# Minibinder variants against a Burkholderia antirestriction protein

This site on an antirestriction protein from Burkholderia posed a problem of mixed chemistry. Prolines, leucines and a tyrosine offered nonpolar surface across helices and a short loop, while arginines and a lysine brought positive charge to the same area. A binder had to cover the former while leaving the latter access to water or polar partners. All structures and binding effects described here were predicted by computation, and none was measured.

Target sequence: MSQAEALQTDAPIQSSLVIEEHRLRFLPKHFGPSYLRGENLLYAWARRLSPEYSGGHWLFFELDNGGFYAAPANEGELYVCFNENSYEGHMGAEAFGIVVTLYVLCRLSHDDRTGRFTNAYHALRRFAVQHPEQREIFRAID

Starting minibinder, 63 residues: PSEFEKEFKKVFGLYPSESLKELRRQAKANGKSEKEVERAVALFAKYIPEAKAEFEEEMRKNQ

Structure prediction before any mutation:
Amino acid sequence: MSQAEALQTDAPIQSSLVIEEHRLRFLPKHFGPSYLRGENLLYAWARRLSPEYSGGHWLFFELDNGGFYAAPANEGELYVCFNENSYEGHMGAEAFGIVVTLYVLCRLSHDDRTGRFTNAYHALRRFAVQHPEQREIFRAID
Amino acid sequence: PSEFEKEFKKVFGLYPSESLKELRRQAKANGKSEKEVERAVALFAKYIPEAKAEFEEEMRKNQ
């Protein structure tokens, strides 16, 4: 275990909803020239992970550790299943968005020589550790 | 290349003009309509000067 990992504090990572004025720059800022692909992957993973996902508006969130995520504006629970890791369960729309975003970042990291998507993945994963639904999140991405 | 362009390439792996070309290429390859492609390119083209302004402000704060 590295010294830095042993000294990690549990200070809460803050999530901020991106206001309407700033929505248009969110995807370009975080996904760069791949942002249409990033957007398509968000929708594709959402459809892949939940038969209840019906499309619609997405909310964007910035984390004060440099991470980010997007989530459907659905206020109800979603049934989530992923045969590849045998996960099945329910979670709220925010937790679902975190799961979807983690899969997208992992996929994009495979084609990325800058390391930026790997860094974003870990920043979001650290936020997921403190999330009230962390158990379902980590079961879904396992 | 300018200091902004060097930083942009460090962050995104491509210079700003290269990024616009790559975005266009990817959008066409993903079957986007001509209208969708031009809208996406226009949005990213608008983002670039906003990123530059932010970079320049950060440089002033660090002096």

The starting binder met the target through Phe12 in helix 1, Ser19 and Leu23 in helix 2, and Ala40, Leu43, Phe44, Tyr47 and Glu54 in helix 3. Each candidate was made from the running best, initially this design, and compared with it. Mutations were all in the binder and were carried forward only where stated.

## 1. Leu23Gly

Leu23, in helix 2, rested against the target's Tyr35 and Leu36. With glycine there, the candidate underperformed badly in silico. Gly23 only grazed target Pro33, although binder Gln26 gained contact with target Ser34. Removing the side chain probably uncovered nonpolar surface, and glycine's flexibility may also have loosened the helix.

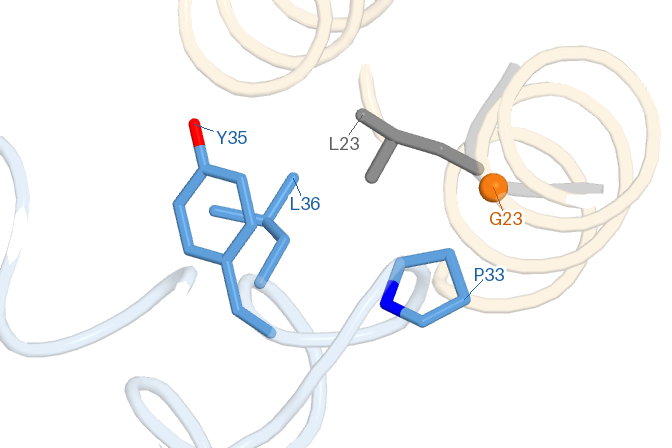
Leu23Gly, with the old side chain in gray, the new residue in orange, and target Pro33, Tyr35 and Leu36 in blue. Only one of the repeated predictions is pictured each time, with dashes for its possible hydrogen bonds; a bond that most other predictions lack is treated as absent in the text.

## 2. Asn30His

Further along helix 2, Asn30 had no lasting contact with the target. Histidine left the modelled interaction essentially unchanged. It found no steady partner either, so the exchange of polar side chains apparently added little and cost little.

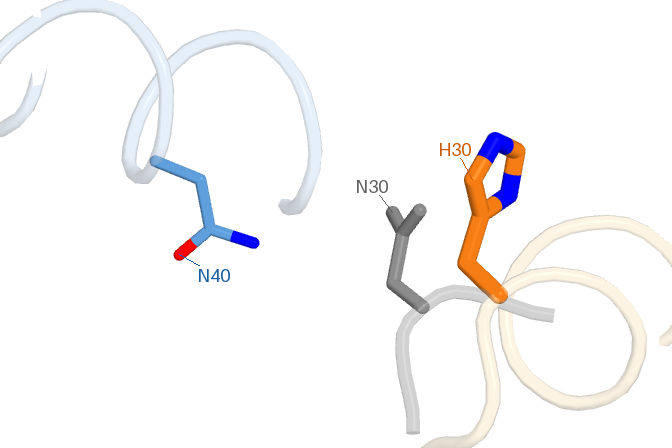
Asn30His, shown with target Asn40.

## 3. Ser19Val + Leu43Phe

Ser19 in helix 2 lay against target Pro33, and Leu43 in helix 3 against target Leu24, Pro28 and Tyr35. The pair of mutations was computed to be highly unfavorable, and no reliable bound arrangement emerged. Both added bulk at existing contacts, so crowding at either position was plausible.

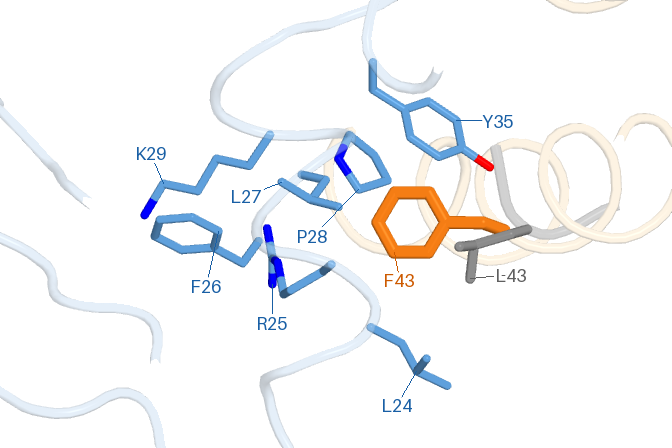
Leu43Phe laid onto the earlier design's pose, with target residues including Leu24, Pro28 and Tyr35.

## 4. Asn30Val + Ala40Met

While Asn30 lacked a steady partner, Ala40 in helix 3 touched target Leu36 and hydrogen-bonded through its backbone to target Tyr35. The modelled interaction became much weaker, and the binder could not be placed with confidence. Valine is a poor helix former and methionine may have fitted awkwardly, but their effects were not separated.

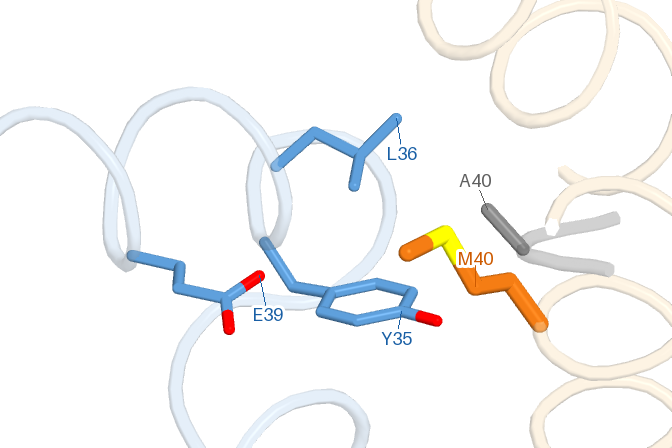
Ala40Met beside target Tyr35, Leu36 and Glu39.

## 5. Lys32Met

Lys32, in the loop between helices 2 and 3, just brushed target Asn40. The methionine candidate underperformed in silico. Met32 settled against target Leu36, a seemingly suitable nonpolar pairing, so the contacts did not explain the loss.

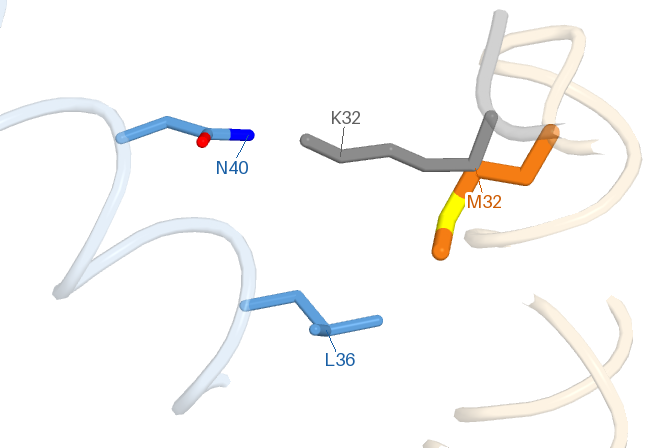
Lys32Met with target Leu36 and Asn40.

## 6. Phe12Glu

The ring of Phe12, in helix 1, covered the target's Gly32, Pro33 and Arg116. Glutamate was computed to be strongly unfavorable and left the binding geometry uncertain. Although a carboxylate can pair with arginine, it probably could not replace a broad ring lying over glycine and proline, where burying a charge would be costly.

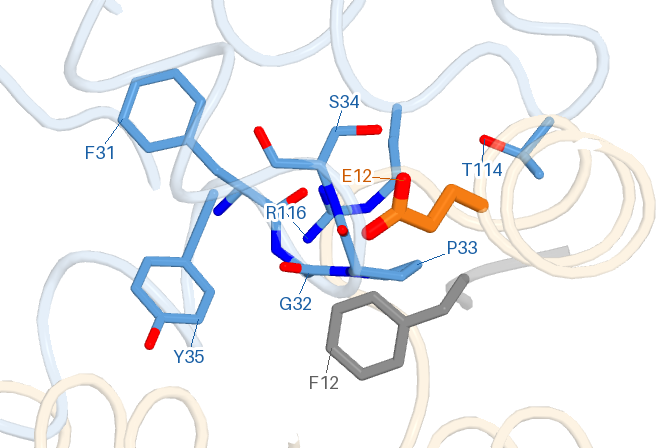
Phe12Glu superimposed on the earlier design's pose, with target residues including Gly32, Pro33 and Arg116.

## 7. Phe12Tyr

This mutation added a hydroxyl to the same ring over target Gly32, Pro33 and Arg116. The candidate outperformed the starting design in silico and became the running best. Tyr12 kept those contacts, reached target Lys29 and hydrogen-bonded to its backbone. The likely benefit was a polar anchor gained without giving up aromatic packing.

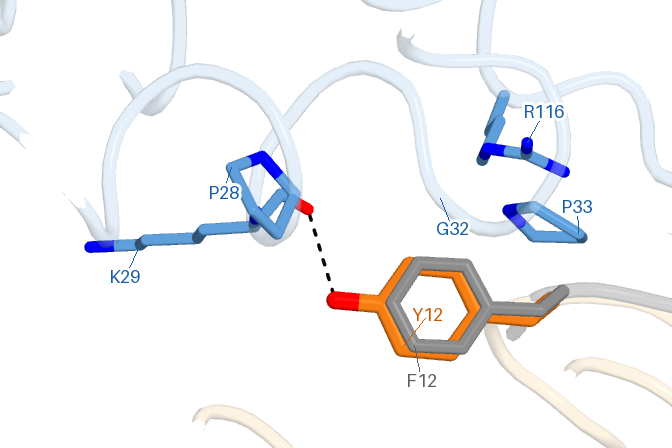
Phe12Tyr among target Pro28, Lys29, Gly32, Pro33 and Arg116.

## 8. Tyr12Glu + Glu54Phe

Tyr12 engaged target Lys29, Gly32, Pro33 and Arg116, while Glu54 in helix 3 formed a salt bridge with target Arg25. Replacing both made the modelled interaction far weaker, with no dependable placement of the binder. Glutamate at position 12 had already fared poorly alone, and removing the salt bridge may have compounded the damage.

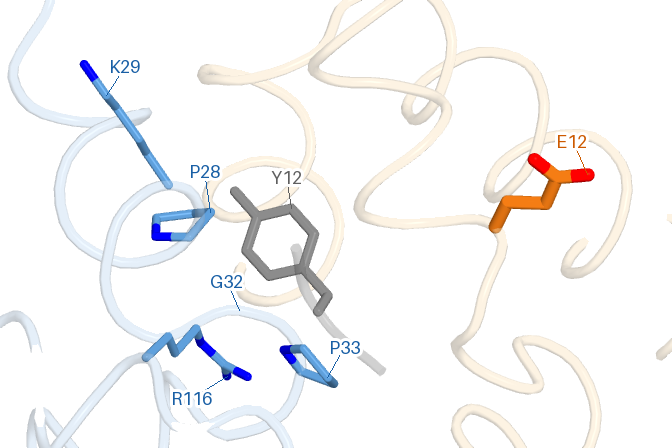
Tyr12Glu overlaid on the earlier design's pose, with target Pro28, Lys29, Gly32, Pro33 and Arg116.

## 9. Glu54Trp

Here only Glu54, the charged partner of target Arg25, was changed. The candidate underperformed by a wide margin in silico. Trp54 made no persistent target contact, and binder Tyr12 lost its packing against target Lys29. This suggested that charge pairing with Arg25 mattered and that a large neutral ring was no substitute.

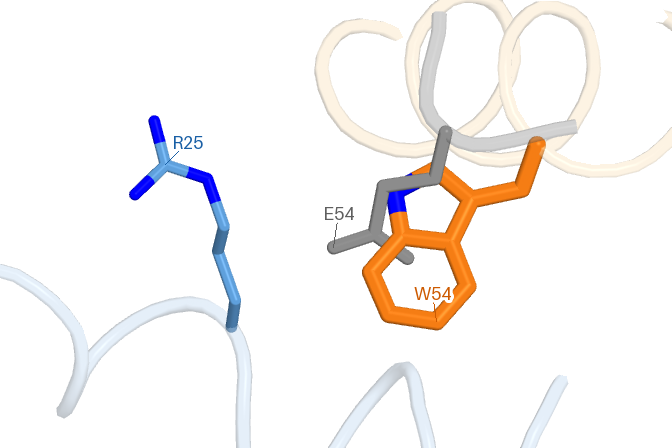
Glu54Trp, shown with target Arg25.

## 10. Leu14Val

Leu14, in the loop after helix 1, made only glancing contact with target Pro33. Valine was computed to be about neutral and touched the proline just as lightly. Elsewhere, binder Glu22 and Leu23 met target Pro33 and binder Gln26 met target Ser34, while binder Ser19 and Leu23 parted from target Pro33 and Leu36, respectively. These shifts may have offset one another.

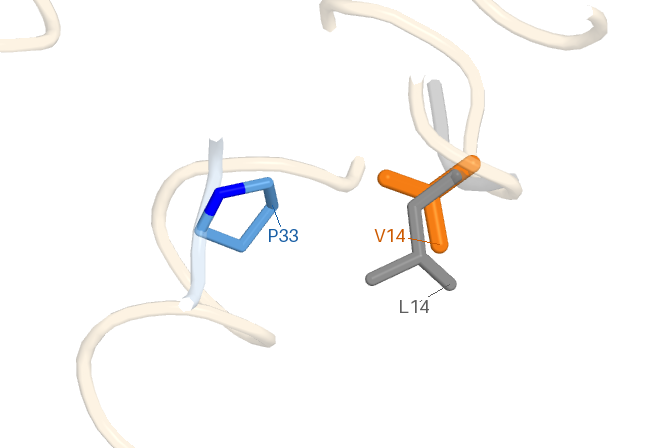
Leu14Val near target Pro33.

## 11. Tyr12Phe + Ser19Ala

Tyr12 hydrogen-bonded to the backbone of target Lys29, and both it and Ser19 touched target Pro33. With both hydroxyls removed, the modelled interaction got weaker. Phe12 still covered target Gly32, Pro33 and Arg116 but no longer engaged Lys29. Ala19 stayed on the proline, joined by binder Leu23. Given candidate 7, the lost hydrogen bond was the likeliest cause, though alanine's own effect remained unknown.

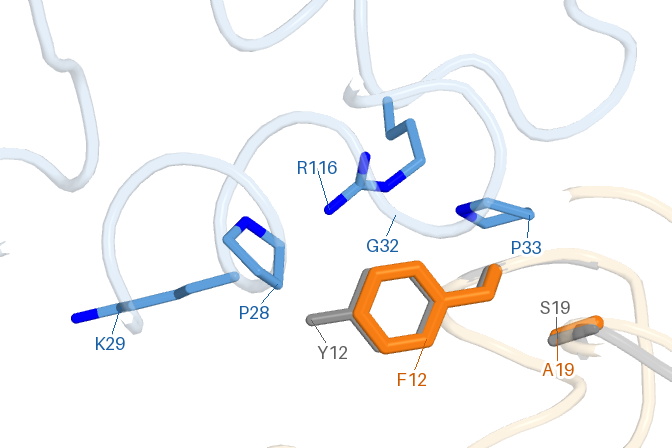
Tyr12Phe + Ser19Ala with target Pro28, Lys29, Gly32, Pro33 and Arg116.

## 12. Arg39Met + Phe44Ser

In helix 3, Arg39 scarcely reached target Tyr35, whereas Phe44 sat among target Pro28, Gly32, Pro33 and Tyr35. This candidate underperformed severely in silico and yielded no trustworthy complex. Replacing a central ring with small, polar serine probably left a cavity, although a contribution from Arg39Met could not be excluded.

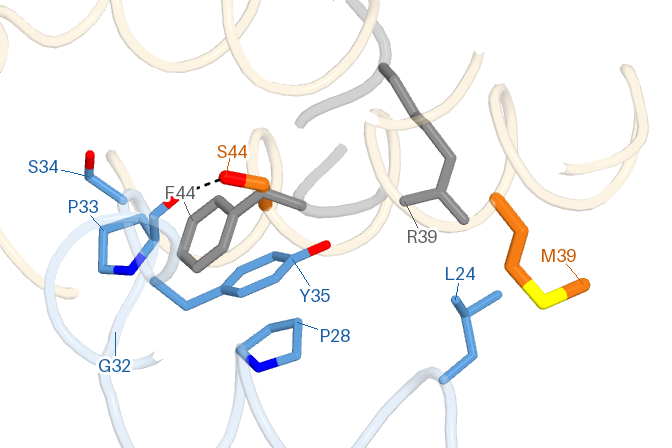
Arg39Met + Phe44Ser with target residues including Pro28, Gly32, Pro33 and Tyr35.

## 13. Ala40Phe

Ala40 offered a methyl group to target Leu36 and a backbone hydrogen bond to target Tyr35. With phenylalanine, the candidate roughly matched the running best in silico. Phe40 kept the bond and lay against both target residues, but binder Leu23 lost contact with Leu36. The ring seemingly traded one nonpolar contact for another.

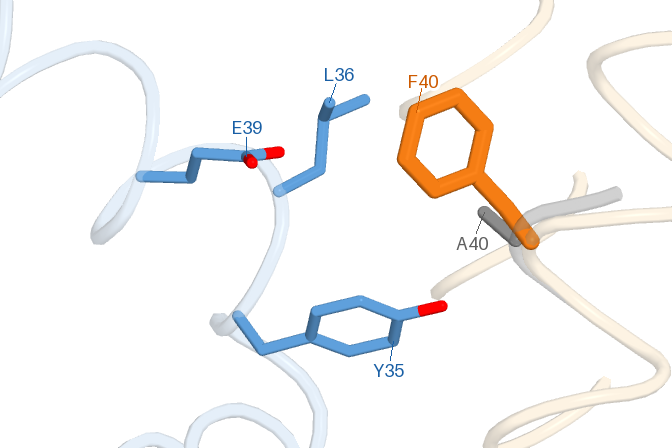
Ala40Phe beside target Tyr35, Leu36 and Glu39.

## 14. Tyr12Ala + Glu50Gln

Tyr12 spanned target Lys29, Gly32, Pro33 and Arg116, while Glu50 in helix 3 only skimmed target Arg25. Together the mutations were computed to be very unfavorable, leaving the binder's position unresolved. Alanine lacks both the ring and the hydroxyl, which made it the more likely cause, but Glu50Gln was not tested alone.

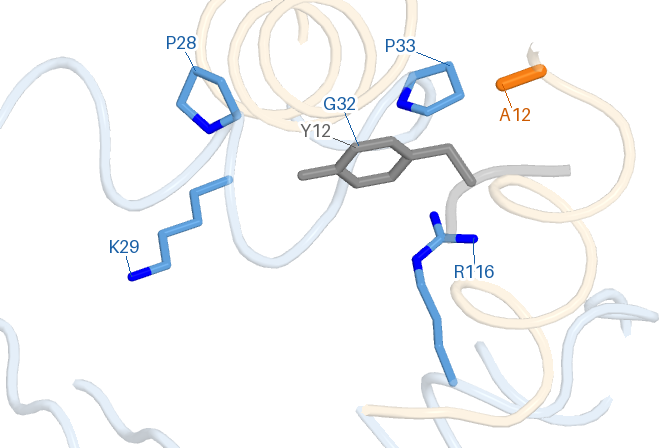
Tyr12Ala laid onto the earlier design's pose, with target Pro28, Lys29, Gly32, Pro33 and Arg116.

## 15. Gly13Ser + Ala40Trp

Gly13, in the loop after helix 1, lightly touched target Thr114, and Ala40 met target Tyr35 and Leu36. The modelled interaction weakened sharply, and no convincing bound structure resulted. The loop may have needed glycine's backbone freedom, or tryptophan may have exceeded the space that accommodated phenylalanine at position 40.

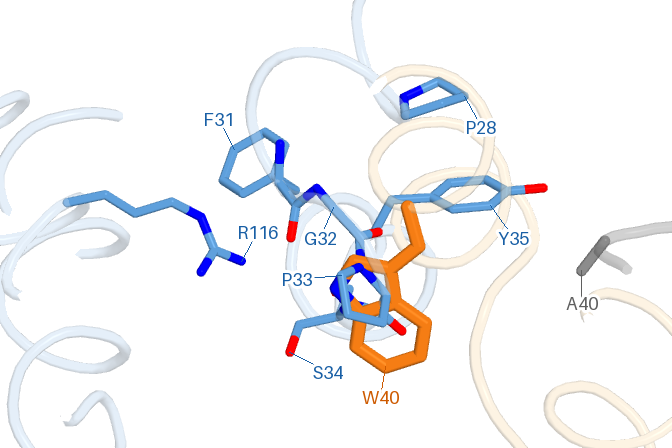
Ala40Trp superimposed on the earlier design's pose, with target residues including Pro33, Ser34 and Tyr35.

## 16. Leu43Ile

Leu43 in helix 3 contacted the target's Leu24, Pro28 and Tyr35. Its isomer isoleucine was computed to be favorable and joined Tyr12 in the running best. Ile43 retained target Leu24 and Tyr35 but not Pro28, while binder Glu22 came against target Pro33. Branching closer to the backbone may have let the helices seat better, though the contacts alone gave no clear explanation.

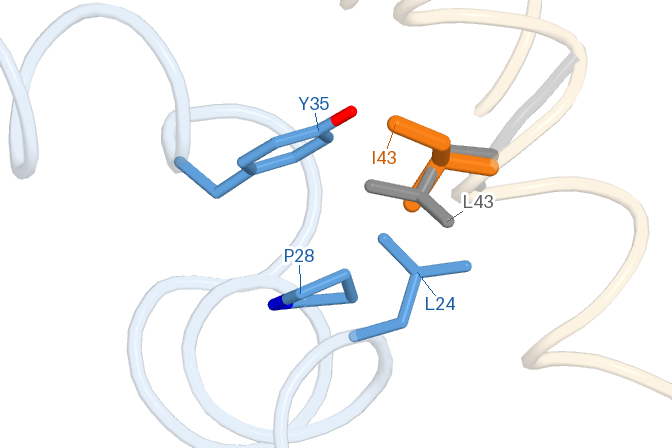
Leu43Ile among target Leu24, Pro28 and Tyr35.

## 17. Ser19His + Tyr47Trp

Ser19 adjoined target Pro33, and Tyr47 in helix 3 lay along target Arg25, Pro28 and Lys29. With both enlarged, the candidate greatly underperformed in silico and could not be reliably positioned. Either ring might have crowded the interface. As in candidate 3, a second mutation obscured the effect of extra bulk at position 19.

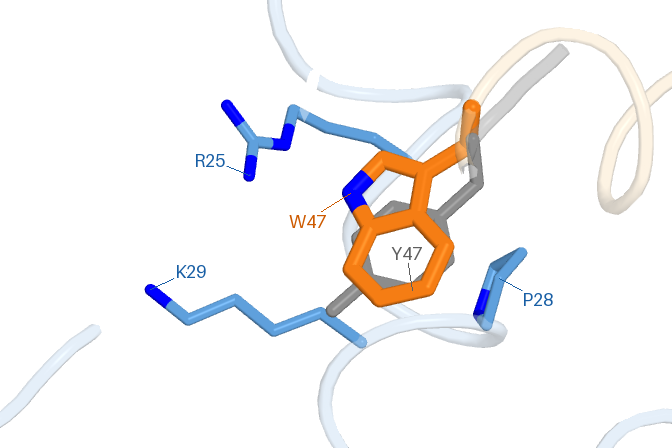
Tyr47Trp overlaid on the earlier design's pose, with target Arg25, Pro28 and Lys29.

## 18. Glu50Asp

Glu50 had only marginal contact with target Arg25. Shortening it to aspartate left the modelled interaction about as strong as before. Asp50 formed a salt bridge with that arginine, but binder Glu54 lost its own bridge and binder Tyr47 no longer rested against Arg25. The arginine apparently switched partners without net benefit.

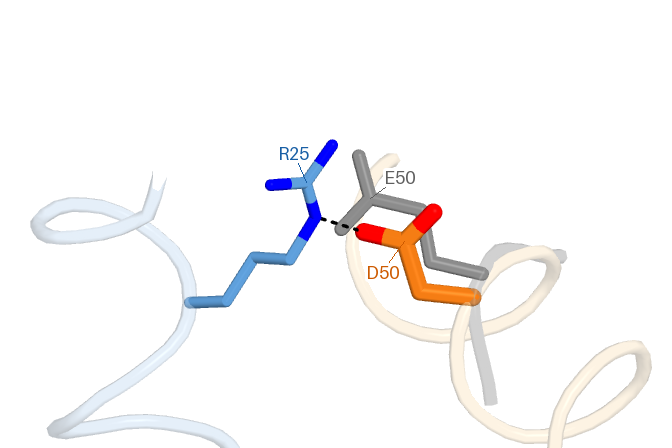
Glu50Asp, shown with target Arg25.

## 19. Leu23Val + Asn30Phe

In helix 2 of the running best, Leu23 touched target Pro33, Tyr35 and Leu36, while Asn30 had no stable partner. The modelled interaction got stronger, and both mutations were kept. Val23 held Pro33 and Tyr35, and Phe30 covered target Leu36, Arg37 and Asn40. Binder Leu14 also settled onto target Pro33, while binder Tyr47 lost contact with target Arg25. The ring plausibly extended the interface while taking over Leu36 from position 23, but neither mutation was tested alone.

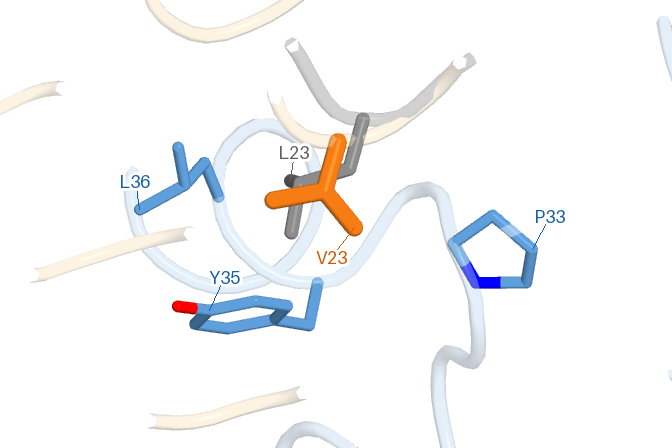
Leu23Val beside target Pro33, Tyr35 and Leu36.

## What the target wanted from a binder

The overall best was candidate 19, which carried Phe12Tyr + Leu23Val + Asn30Phe + Leu43Ile. It far outperformed the starting design in silico, and its interface was predicted with confidence.

Final sequence: PSEFEKEFKKVYGLYPSESLKEVRRQAKAFGKSEKEVERAVAIFAKYIPEAKAEFEEEMRKNQ

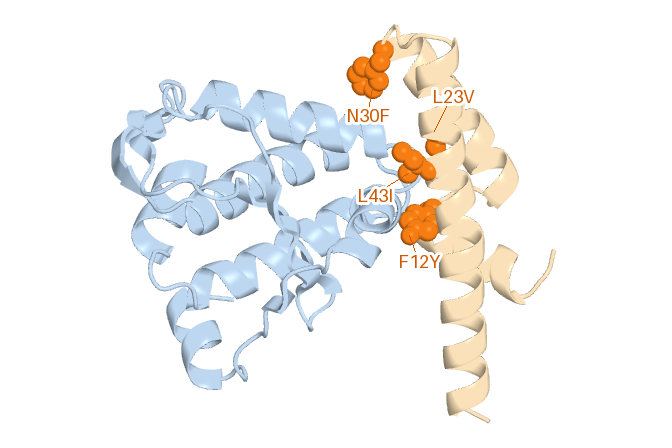
The whole final complex, with the target in pale blue, the binder in pale orange and the side chains that differ from the start as orange spheres.

The predictions favored an aromatic core over the target's Pro28, Lys29, Gly32 and Pro33. Binder position 12 did best with tyrosine, whose ring covered the loop while its hydroxyl reached the target backbone. Binder Phe44 and Tyr47 completed this core, though the evidence for them came only from contacts and paired mutations.

Around the core, the models favored branched nonpolar side chains at binder positions 23 and 43 against target Tyr35. Isoleucine did best at 43, and valine at 23 did well together with phenylalanine at 30. The best design kept a small residue at 19, and alanine sufficed at 40, where phenylalanine was tolerated. Target Arg25 appeared to need an acidic partner, supplied by binder Glu54 or about equally well by Asp50.

The predictions argued against removing the ring at binder position 12, placing glycine at 23 or methionine at 32, and exchanging Glu54 for an aromatic residue. Less certainly, they also disfavored serine at 44 and extra bulk at 19, 43 or 47. Overall, they favored preserving the aromatic core and a salt bridge while refining the nonpolar fit around them.